User: The target is small ribosomal subunit protein bS6 from Mycoplasmatota.
Target sequence: MTKYEIMFIIRPTTPEETRQALIEEFQNIFTSRDSEVVKVDTWGLRDMAYEIQKHRKGYYVVMDVKATEEARAEFDRVIALREDVIRHIMIKDVR
The starting binder is an antibody Fv, heavy then light chain: VH: QVQLQESGAEVMKPGASVKISCKATGYVRRLNLMEWVKQRPGHGLEWIGEILPIFGDTYYNEKFKGKATFTADTSSNTAYMQLSSLTSEDSAVYYCARHENNALYWGQGTTLTVSS VL: DIELTQSPATLSVTPGDSVSLSCRASQSVESYLHWYQQKSHESPRLLIKYASTLESGIPSRFSGSGSGTDFTLSINSVETEDFGMYFCQQSYQTPYTFGGGTKLEIK

The two are predicted to dock like this:
């Protein structure tokens, strides 16, 4: 398994309940595919360096995962389809 | 555990600039936030702002725009805060803090004294 | 900005007393509310994170409760090492803000 640091930004207008469900769905992608979610760290609402899709704030979530390639690929596929997510990044942790 | 080590106390003259450093040691996540906080007796704790070092993104409390400037060196896990045009109102203890699990974990503080 | 109002400003007690410290937010911060202790000449120390989660290494006589706008830090049977300043802080959104503090002092 490979370690990754993930950050994704959810629209500030997404209701709290929908936001929580989305975070749980992303965790389930890993936990259902022989992978581990080591940590979920919600940074909350913060200003962004520039406007994204008419938003100047976003709800930031960071996840540390140990993932199979299957889980990584499925996460990339699913998160790209979610309109509530305005940006994400995944950084391979080789240390 | 990640530990924060700030630079030593500074004594400065009005009008000068100072740069305070905050070095993170231990296993440091690249997606991390560094917070800066000011404390003066009788004024409580004031959040100055934060930096996301991997991208250099900064956010400043409006009260400190033009006073504080954040930078970071990701290769050394060191964040910096520059304070410009110092006055006696800038005399304070300055903390860096890392953001983890929605909470702050604080450095030891840097005492800045500005005297004429 | 989200304002945090702490009360009382000063609380004078005898060791062994049980106390509650209040923090009220001007708008909902959900559970993004943290409590810190600061003793003289020291940096703040995290006590309670996310409203009610006790930080590792903090004595179980400390507890936190609340959500939304009203939060409480409780100390069951105050000990002499507990005297000092207590601050709440919200991390729901930037700018982060702190309460004005409650001083816990010996009667």
């Amino acid at each position: 398994m490979t370690k990754y640091e993930i950050m994704f930004i959810i629209r500030p207008t997404t209701p709290e309940e929908t936001r929580q469900a989305l975070i749980e769905e992303f965790q389930n992608i890993f936990t259902s595919r022989d992978s581990e979610v080591v940590k979920v760290d919600t940074w909350g609402l913060r200003d962004m360096a520039y406007e994204i899709q008419k938003h100047r704030k976003g709800y930031y979530v960071v996840m540390d995962v140990k993932a199979t390639e299957e889980a990584r690929a499925e996460f990339d596929r699913v998160i790209a389809l979610r309109e509530d997510v305005i940006r994400h990044i995944m950084i391979k942790d080789v240390r | 555990q990640v530990q924060l080590q700030e630079s030593g106390a500074e004594v400065m003259k009005p009008g000068a600039s100072v740069k305070i450093s905050c070095k993170a040691t231990g296993y440091v996540r690249r997606l991390n936030l560094m917070e800066w906080v000011k404390q003066r007796p009788g004024h409580g704790l004031e959040w100055i702002g934060e930096i996301l070092p991997i991208f250099g993104d900064t956010y400043y409390n409006e009260k400190f725009k033009g006073k504080a400037t954040f930078t970071a060196d990701t290769s050394s896990n060191t964040a910096y805060m520059q304070l410009s045009s110092l006055t006696s109102e800038d005399s304070a203890v300055y903390y860096c803090a890392r953001h983890e699990n929605n909470a702050l974990y604080w450095g030891q503080g840097t005492t800045l004294t500005v005297s004429s | 900005d989200i304002e945090l109002t702490q009360s009382p400003a000063t609380l004078s007690v005898t060791p062994g007393d049980s106390v509650s410290l209040s923090c009220r937010a001007s708008q909902s911060v959900e559970s993004y509310l943290h409590w810190y202790q600061q003793k003289s000449h020291e940096s703040p120390r995290l006590l309670i994170k996310y409203a009610s989660t006790l930080e590792s290494g903090i004595p179980s006589r400390f507890s936190g409760s609340g959500s939304g706008t009203d939060f409480t830090l409780s100390i069951n049977s105050v000990e002499t090492e507990d005297f000092g300043m207590y601050f709440c802080q919200q991390s729901y959104q930037t700018p982060y803000t702190f309460g004005g503090g409650t001083k816990l002092e010996i009667k």

Model: Computation alone judges whether a change strengthens, weakens or preserves binding here, and the structures are modelled too; nothing has been measured.

User: Should I prioritize H:N101D/L:Y96L, one change in CDR-H3 and one in CDR-L3, when choosing which binders to make?

Model: Yes, prioritize it over the starting design; binding is predicted to rise. I number each chain sequentially, and residues without an H: or L: prefix belong to the target. H:Asn101 makes a backbone hydrogen bond to Asp41. H:Asp101 keeps it and adds a salt bridge with Lys39, despite sitting near the like-charged Asp41. L:Tyr96 gives up a hydrogen bond to Arg46, and L:Leu96 touches that residue only lightly. L:Tyr32 now rests against Tyr59. The new charge pair with Lys39 may outweigh the lost hydrogen bond, but the changes came together. Both carry forward.

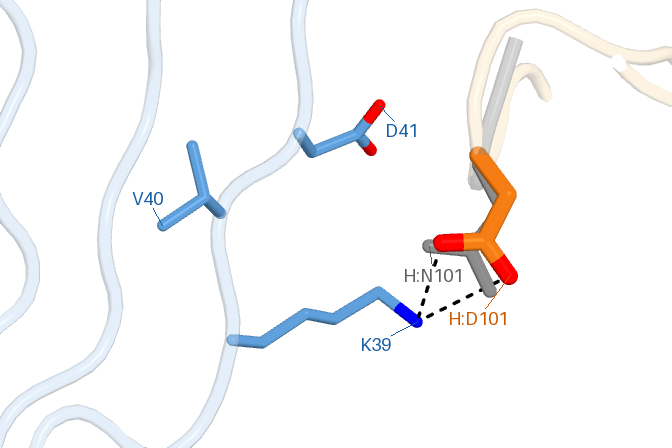
Close-up of H:N101D, with the old side chain gray, the new one orange and target residues Lys39, Val40 and Asp41 blue. Dashes in these pictures mark polar contacts in a single prediction; the discussion ignores those that don't recur across predictions.

User: Thinking about H:E50K/H:I54T/H:F55L for the binder, all in CDR-H2. Worth it?

Model: Probably not; binding is predicted to fall far below the incumbent, the best design so far. H:Glu50 forms a salt bridge with Arg46, whereas H:Lys50 puts a second positive charge beside it, gaining only a hydrogen bond to the backbone of Asp47. H:Phe55 lies against Ile89; H:Leu55 makes just slight contacts with Met7, Arg87 and Ile89. Position 54 grazes Ile91 either way. H:Asp57 gains a salt bridge with Arg87, but that doesn't rescue the variant. The charge reversal facing Arg46 is a likely contributor, though not an isolated one. The incumbent stays.

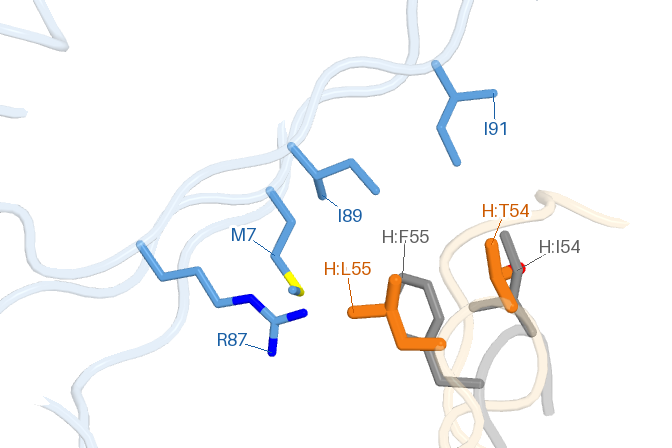
Close-up of H:F55L and H:I54T beside target residues Met7, Arg87, Ile89 and Ile91.

User: Rank H:F55Y/L:S91G/L:Q93E against the incumbent, with one change in CDR-H2 and two in CDR-L3. Which binds the target more strongly?

Model: The variant is predicted to be stronger. H:Tyr55 keeps an aromatic ring against Ile89, as H:Phe55 did. L:Gly91 has the same light contact with Trp43 and Gly44 as the serine. L:Gln93 sits against Leu45; L:Glu93 stays there and adds a salt bridge with Lys57. L:Tyr32 also gains contact with Thr42. The clearest new interaction is the acid meeting Lys57, so it may help, but nothing here separates the three changes. All three join the incumbent.

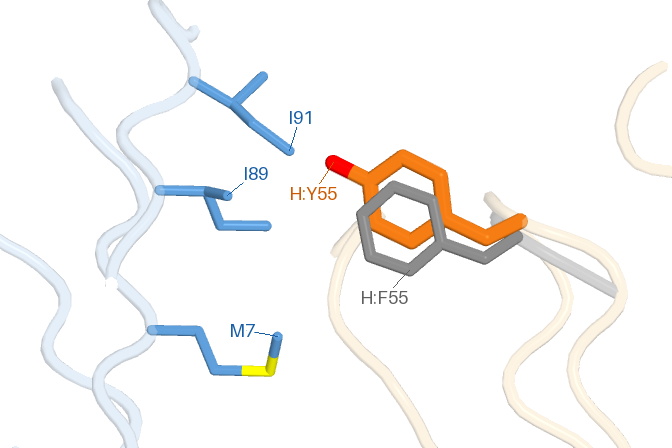
Close-up of H:F55Y beside target residues Met7, Ile89 and Ile91.

User: Can H:R29W/H:L33R, both in CDR-H1, be regarded as beneficial for engagement of the target?

Model: No, it is predicted to be strongly detrimental. H:Arg29 bridges Asp41 and Asp64 and lies against Glu5 and Val62. H:Trp29 still touches Glu5 and Asp64 but carries no charge to pair with the acids. H:Leu33 covers Trp43 and Arg46; H:Arg33 remains there, now with its positive charge near Arg46. H:Glu100 and H:Asp101 both lose their salt bridges with Lys39. The light chain gains a few contacts, including a hydrogen bond from L:Tyr50 to Thr42. Lost charge pairing probably matters more than those gains. The incumbent is unchanged.

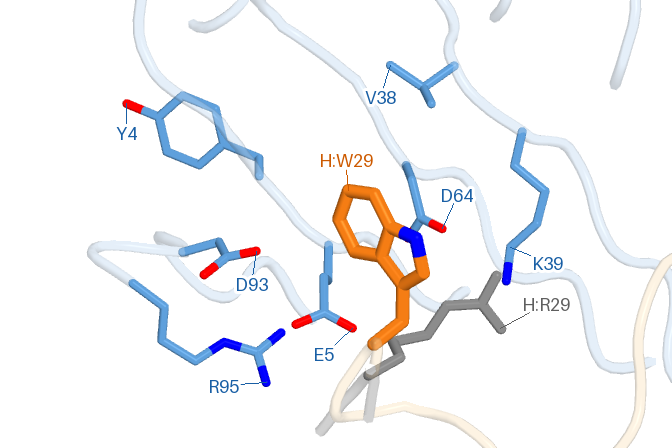
Close-up of H:R29W beside target residues Tyr4, Glu5, Val38, Lys39, Asp64, Asp93 and Arg95.

User: Is it true that H:R29K/L:Y92L/L:E93T, in CDR-H1 and CDR-L3, would leave binding to the target unaffected?

Model: Yes, essentially unaffected, by prediction. H:Lys29 keeps the salt bridge with Asp64 and loses the one with Asp41. L:Leu92 retains the backbone pairing with Leu45 but not the side-chain contact that L:Tyr92 makes. L:Thr93 swaps the salt bridge with Lys57 for a hydrogen bond, and adds another to the backbone of Leu45. Keeping a positive charge at H:29 may be part of why this set is tolerated. With no gain, the incumbent stays.

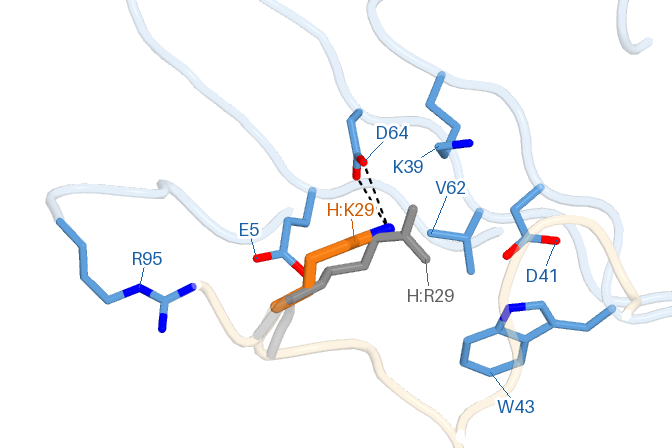
Close-up of H:R29K beside target residues Glu5, Lys39, Asp41, Trp43, Val62, Asp64 and Arg95.

User: Would you expect H:D57M/H:N102S/L:E30D, in CDR-H2, CDR-H3 and CDR-L1, to help this binder engage the target?

Model: No, it should hinder engagement, according to the prediction. H:Asp57 sits against Ala49, while H:Met57 finds no lasting contact. H:Ser102 keeps the side-chain hydrogen bond to the backbone of Thr42, but the backbone hydrogen bond to Asp41 goes. L:Glu30 forms a salt bridge with Arg19; L:Asp30 loses it and is left near the like-charged Glu16. Aspartate's shorter side chain may not reach Arg19. Which loss weighs most is unresolved, and the incumbent stands.

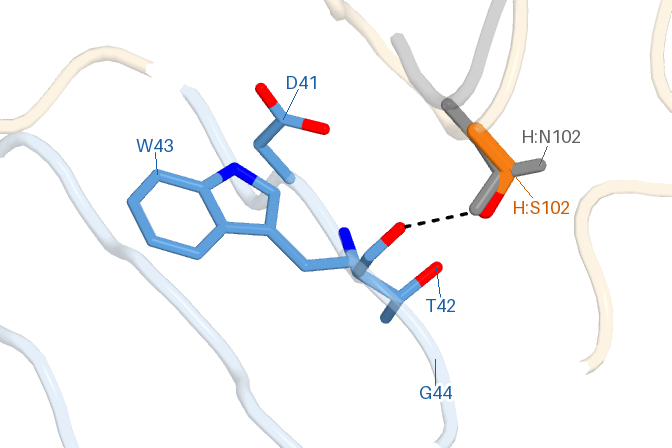
Close-up of H:N102S beside target residues Asp41, Thr42, Trp43 and Gly44.

User: Should I prioritize H:R29K/H:E35P/L:L96V, two CDR-H1 changes and one in CDR-L3, when choosing which binders to make?

Model: No particular reason; predicted binding is unchanged. H:Lys29 again holds Asp64 but not Asp41. H:Glu35 has a salt bridge with Arg46 that H:Pro35 cannot form. L:Val96 grazes Arg46 much as L:Leu96 does. H:Arg30 loses its hydrogen bond to the backbone of Lys92 but gains contact with Glu5 and Ile91. H:Glu50 still pairs with Arg46, which may be why losing H:Glu35 is tolerated. The incumbent remains.

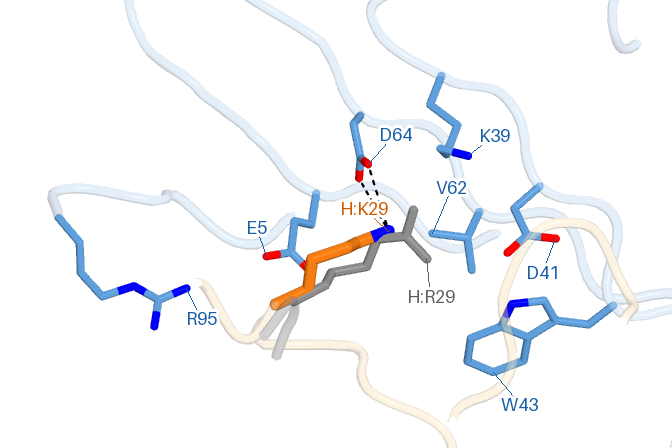
Close-up of H:R29K, from the variant H:R29K/H:E35P/L:L96V, beside target residues Glu5, Lys39, Asp41, Trp43, Val62, Asp64 and Arg95.

User: Thinking about H:Y59H/L:G91K for the binder, in CDR-H2 and CDR-L3. Worth it?

Model: Probably not; a large fall in binding is predicted. H:Tyr59 covers Asp47, Met48 and Ala49. H:His59 gains hydrogen bonds to Arg46 and the backbone of Asp47, yet loses Met48 and Ala49. L:Lys91 touches Trp43 and Gly44 as lightly as the glycine does. Elsewhere, H:Leu31 loses Ile89 and H:Glu35 loses its bridge to Arg46. Histidine's smaller side chain may cover too little surface, but the contacts don't fully explain so large a drop. The incumbent holds.

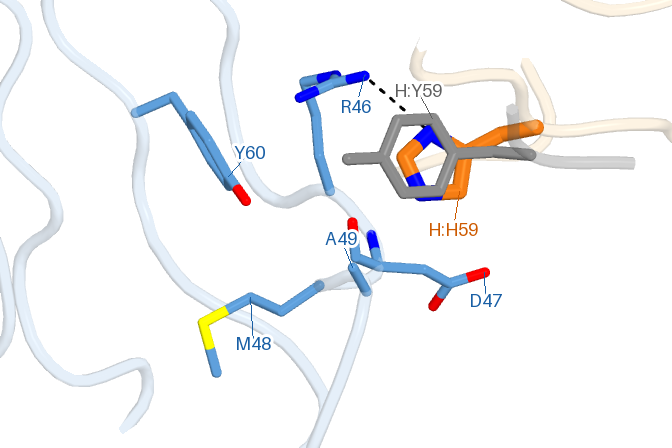
Close-up of H:Y59H beside target residues Arg46, Asp47, Met48, Ala49 and Tyr60.

User: Rank H:R29W/H:L31F/H:L33R, all in CDR-H1, against the incumbent. Which binds the target more strongly?

Model: The incumbent, by a wide predicted margin. H:Trp29 spreads over Glu5, Val38, Asp64 and Asp93 but forms neither of arginine's salt bridges. H:Phe31 keeps every contact of H:Leu31, including the greasy ones with Ile6, Met7, Val62, Ile89 and Ile91. H:Arg33 stays on Trp43, with its charge close to Arg46. H:His99 also loses Trp43. Uncharged bulk at H:29 seems a poor substitute for a positive charge among acids, though H:L33R is again present. Nothing carries forward.

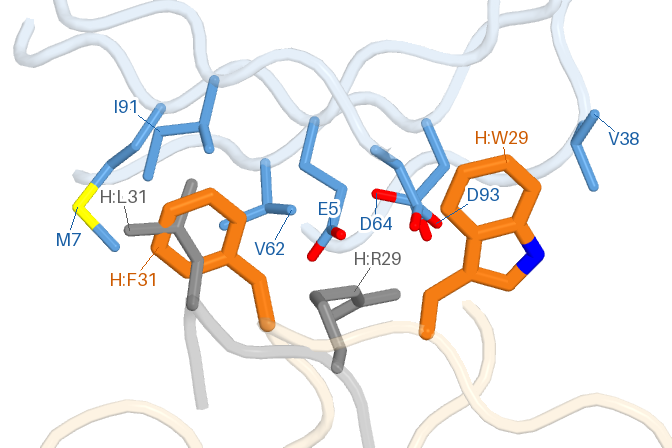
Close-up of H:L31F and H:R29W beside target residues Glu5, Met7, Val38, Val62, Asp64, Ile91 and Asp93.

User: Can H:R29F/H:N32I/H:D101G, two changes in CDR-H1 and one in CDR-H3, be regarded as beneficial for engagement of the target?

Model: No, it is predicted to be strongly detrimental. The model doesn't place this variant reliably on the target, so its new contacts can't be read. In the incumbent, H:Arg29 bridges Asp41 and Asp64, H:Asp101 bridges Lys39, and H:Asn32 only brushes Trp43. Phenylalanine and glycine cannot supply the two lost charges, which may explain much of the drop. The incumbent is kept.

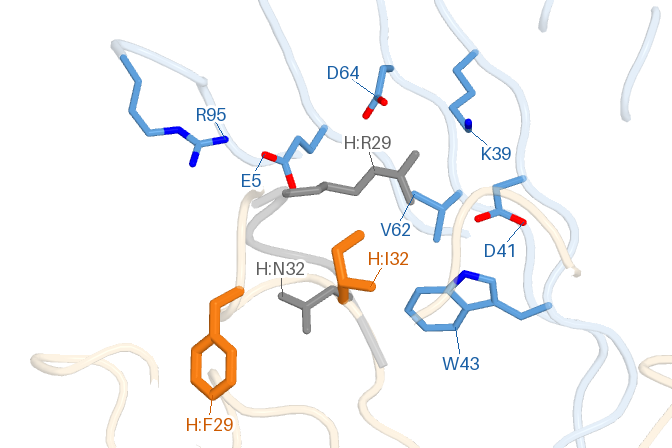
Close-up of H:R29F and H:N32I, with the variant laid onto the earlier design's pose, beside target residues Glu5, Lys39, Asp41, Trp43, Val62, Asp64 and Arg95.

User: Is it true that H:L31H/H:E100D/L:Y50K, in CDR-H1, CDR-H3 and CDR-L2, would leave binding to the target unaffected?

Model: Yes, roughly unaffected, as predicted. H:His31 gives up Ile6 and Ile89 but keeps Met7, Val62 and Ile91, reaches Trp43, and adds a hydrogen bond to Glu5. H:Asp100 preserves the salt bridge with Lys39. L:Lys50 loses only slight contacts with Asp41 and Thr42. The new polar contact with Glu5 may offset the lost greasy ones. The incumbent stays.

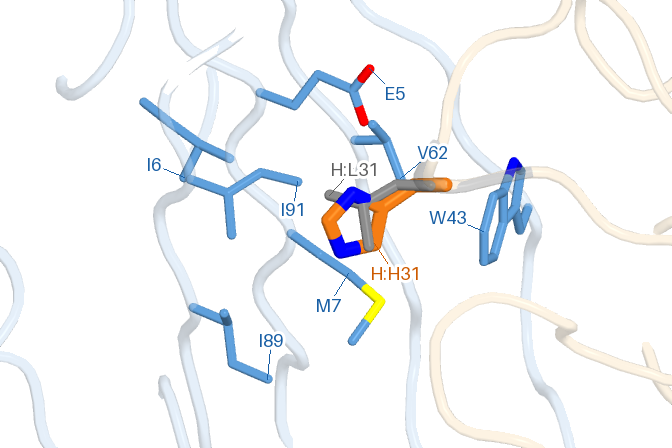
Close-up of H:L31H beside target residues Glu5, Ile6, Met7, Trp43, Val62, Ile89 and Ile91.

User: Would you expect H:D101N/L:E93Q/L:T94V, in CDR-H3 and CDR-L3, to help this binder engage the target?

Model: No, it should hinder engagement, by prediction. H:Asn101 keeps the backbone hydrogen bond to Asp41 but drops the salt bridge with Lys39. L:Gln93 stays on Leu45 without the bridge to Lys57. L:Val94 retains the backbone pairing with Leu45, but loses the hydrogen bonds to Lys57 and to the backbone of Asp47. Two charge pairs and a polar side chain vanish together, a plausible cause that can't be divided among the changes. The incumbent remains.

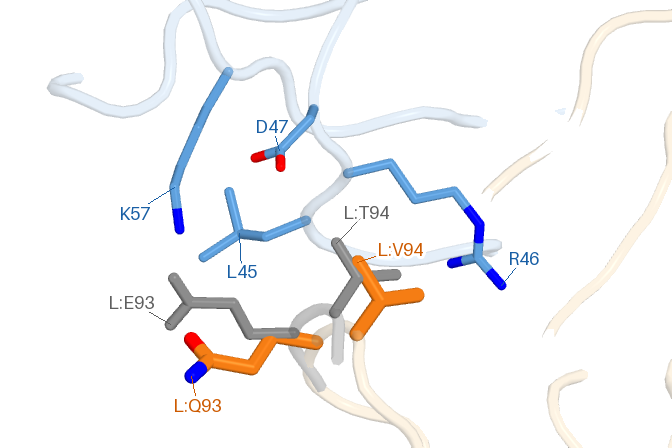
Close-up of L:T94V and L:E93Q beside target residues Leu45, Arg46, Asp47 and Lys57.

User: Should I prioritize H:D57E/H:H99E/L:Y92L, in CDR-H2, CDR-H3 and CDR-L3, when choosing which binders to make?

Model: No particular reason; no change in binding is predicted. H:Glu57 keeps the contact with Ala49. H:Glu99 stays against Trp43 and adds a hydrogen bond to it, though near the like-charged Asp41. L:Leu92 again keeps only the backbone pairing with Leu45. Most of the original contacts survive, which fits the flat result. The incumbent is unchanged.

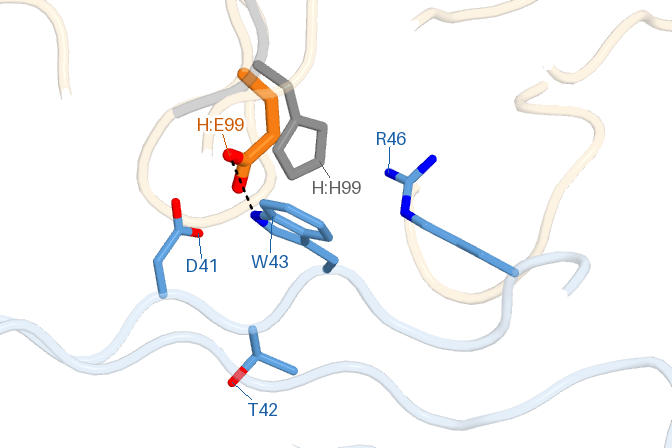
Close-up of H:H99E beside target residues Asp41, Thr42, Trp43 and Arg46.

User: Thinking about H:V28F/H:L33M/H:Y55F for the binder, in CDR-H1 and CDR-H2. Worth it?

Model: Not for binding; no change is expected. H:Phe28 keeps the backbone hydrogen bond to Arg95. H:Met33 still covers Trp43 but leaves Arg46. H:Phe55 lies against Ile89 just as H:Tyr55 does, so the tyrosine's hydroxyl may matter little. The incumbent stays.

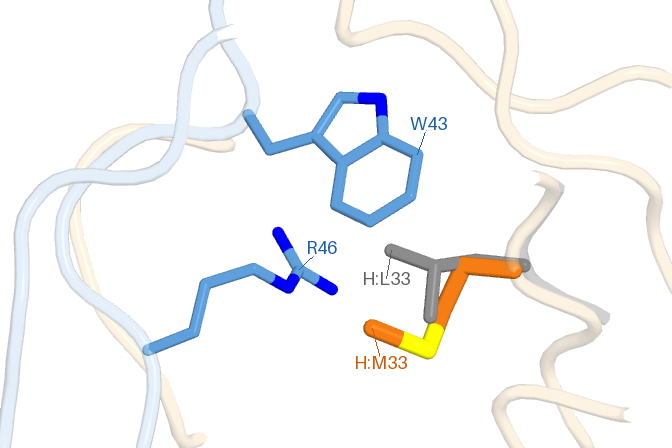
Close-up of H:L33M beside target residues Trp43 and Arg46.

User: Rank H:N32F/L:T94E, in CDR-H1 and CDR-L3, against the incumbent. Which binds the target more strongly?

Model: The incumbent is predicted to bind more strongly. H:Phe32 brushes Trp43 no more than H:Asn32 does. L:Glu94 gains a salt bridge with Arg46 but loses the hydrogen bonds to Lys57 and to the backbone of Asp47. H:Leu33 also leaves Arg46, and L:Tyr92 leaves Leu45. The new charge pair apparently doesn't repay those losses, though neither change is isolated.

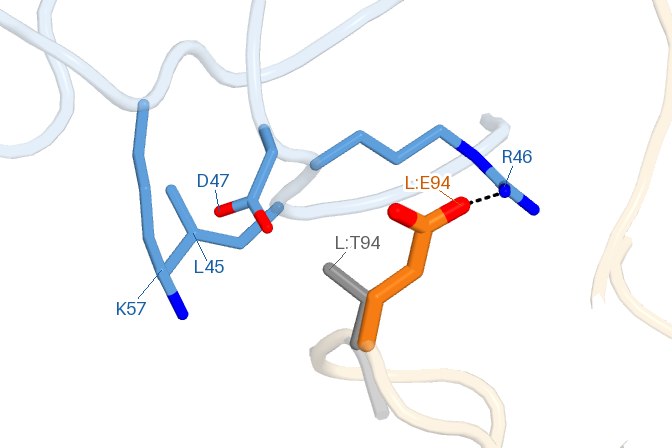
Close-up of L:T94E beside target residues Leu45, Arg46, Asp47 and Lys57.

User: Which design ends up best, and what does this target want from a binder?

Model: The best is the starting design plus H:N101D/L:Y96L and H:F55Y/L:S91G/L:Q93E, predicted to bind far better than the start.
Final sequence: VH: QVQLQESGAEVMKPGASVKISCKATGYVRRLNLMEWVKQRPGHGLEWIGEILPIYGDTYYNEKFKGKATFTADTSSNTAYMQLSSLTSEDSAVYYCARHEDNALYWGQGTTLTVSS VL: DIELTQSPATLSVTPGDSVSLSCRASQSVESYLHWYQQKSHESPRLLIKYASTLESGIPSRFSGSGSGTDFTLSINSVETEDFGMYFCQQGYETPLTFGGGTKLEIK

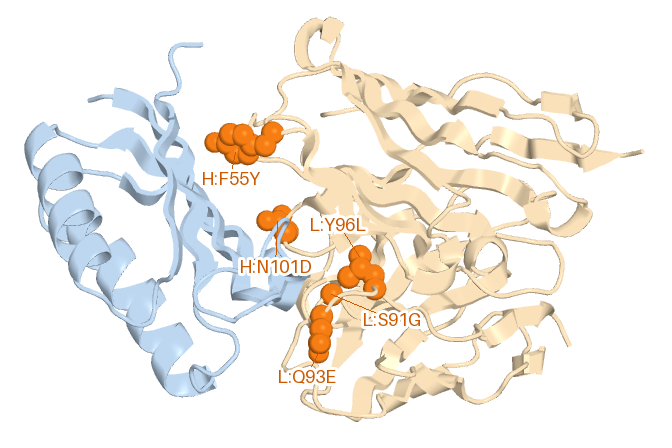
The whole final complex, with the target pale blue, the binder pale orange and the side chains that differ from the start shown as orange spheres.

Model: The predictions favor matching the target's charges around a greasy center. At H:29, facing Asp41 and Asp64, keep a positive charge: lysine is tolerated in two sets, while tryptophan and phenylalanine appear only in large losses. Facing Lys39, keep acids at H:100 and H:101. Facing Arg46, keep H:Glu50 and avoid positive charge there or at H:33; H:Glu35 looks more dispensable.

For the greasy surface, H:31 suits leucine, though histidine is tolerated, and H:33 suits leucine or methionine over Trp43. H:55 favors an aromatic ring on Ile89, and H:59 favors tyrosine over Asp47, Met48 and Ala49.

On the light chain, L:Glu30 pairs with Arg19, and L:94 favors threonine, whose small polar side chain reaches the backbone of Asp47. At L:93, glutamate or threonine can engage Lys57; glutamine loses that contact. L:Tyr92 can become leucine.

Most of these changes were tried in company, so treat each lesson as a lead, not a proven cause.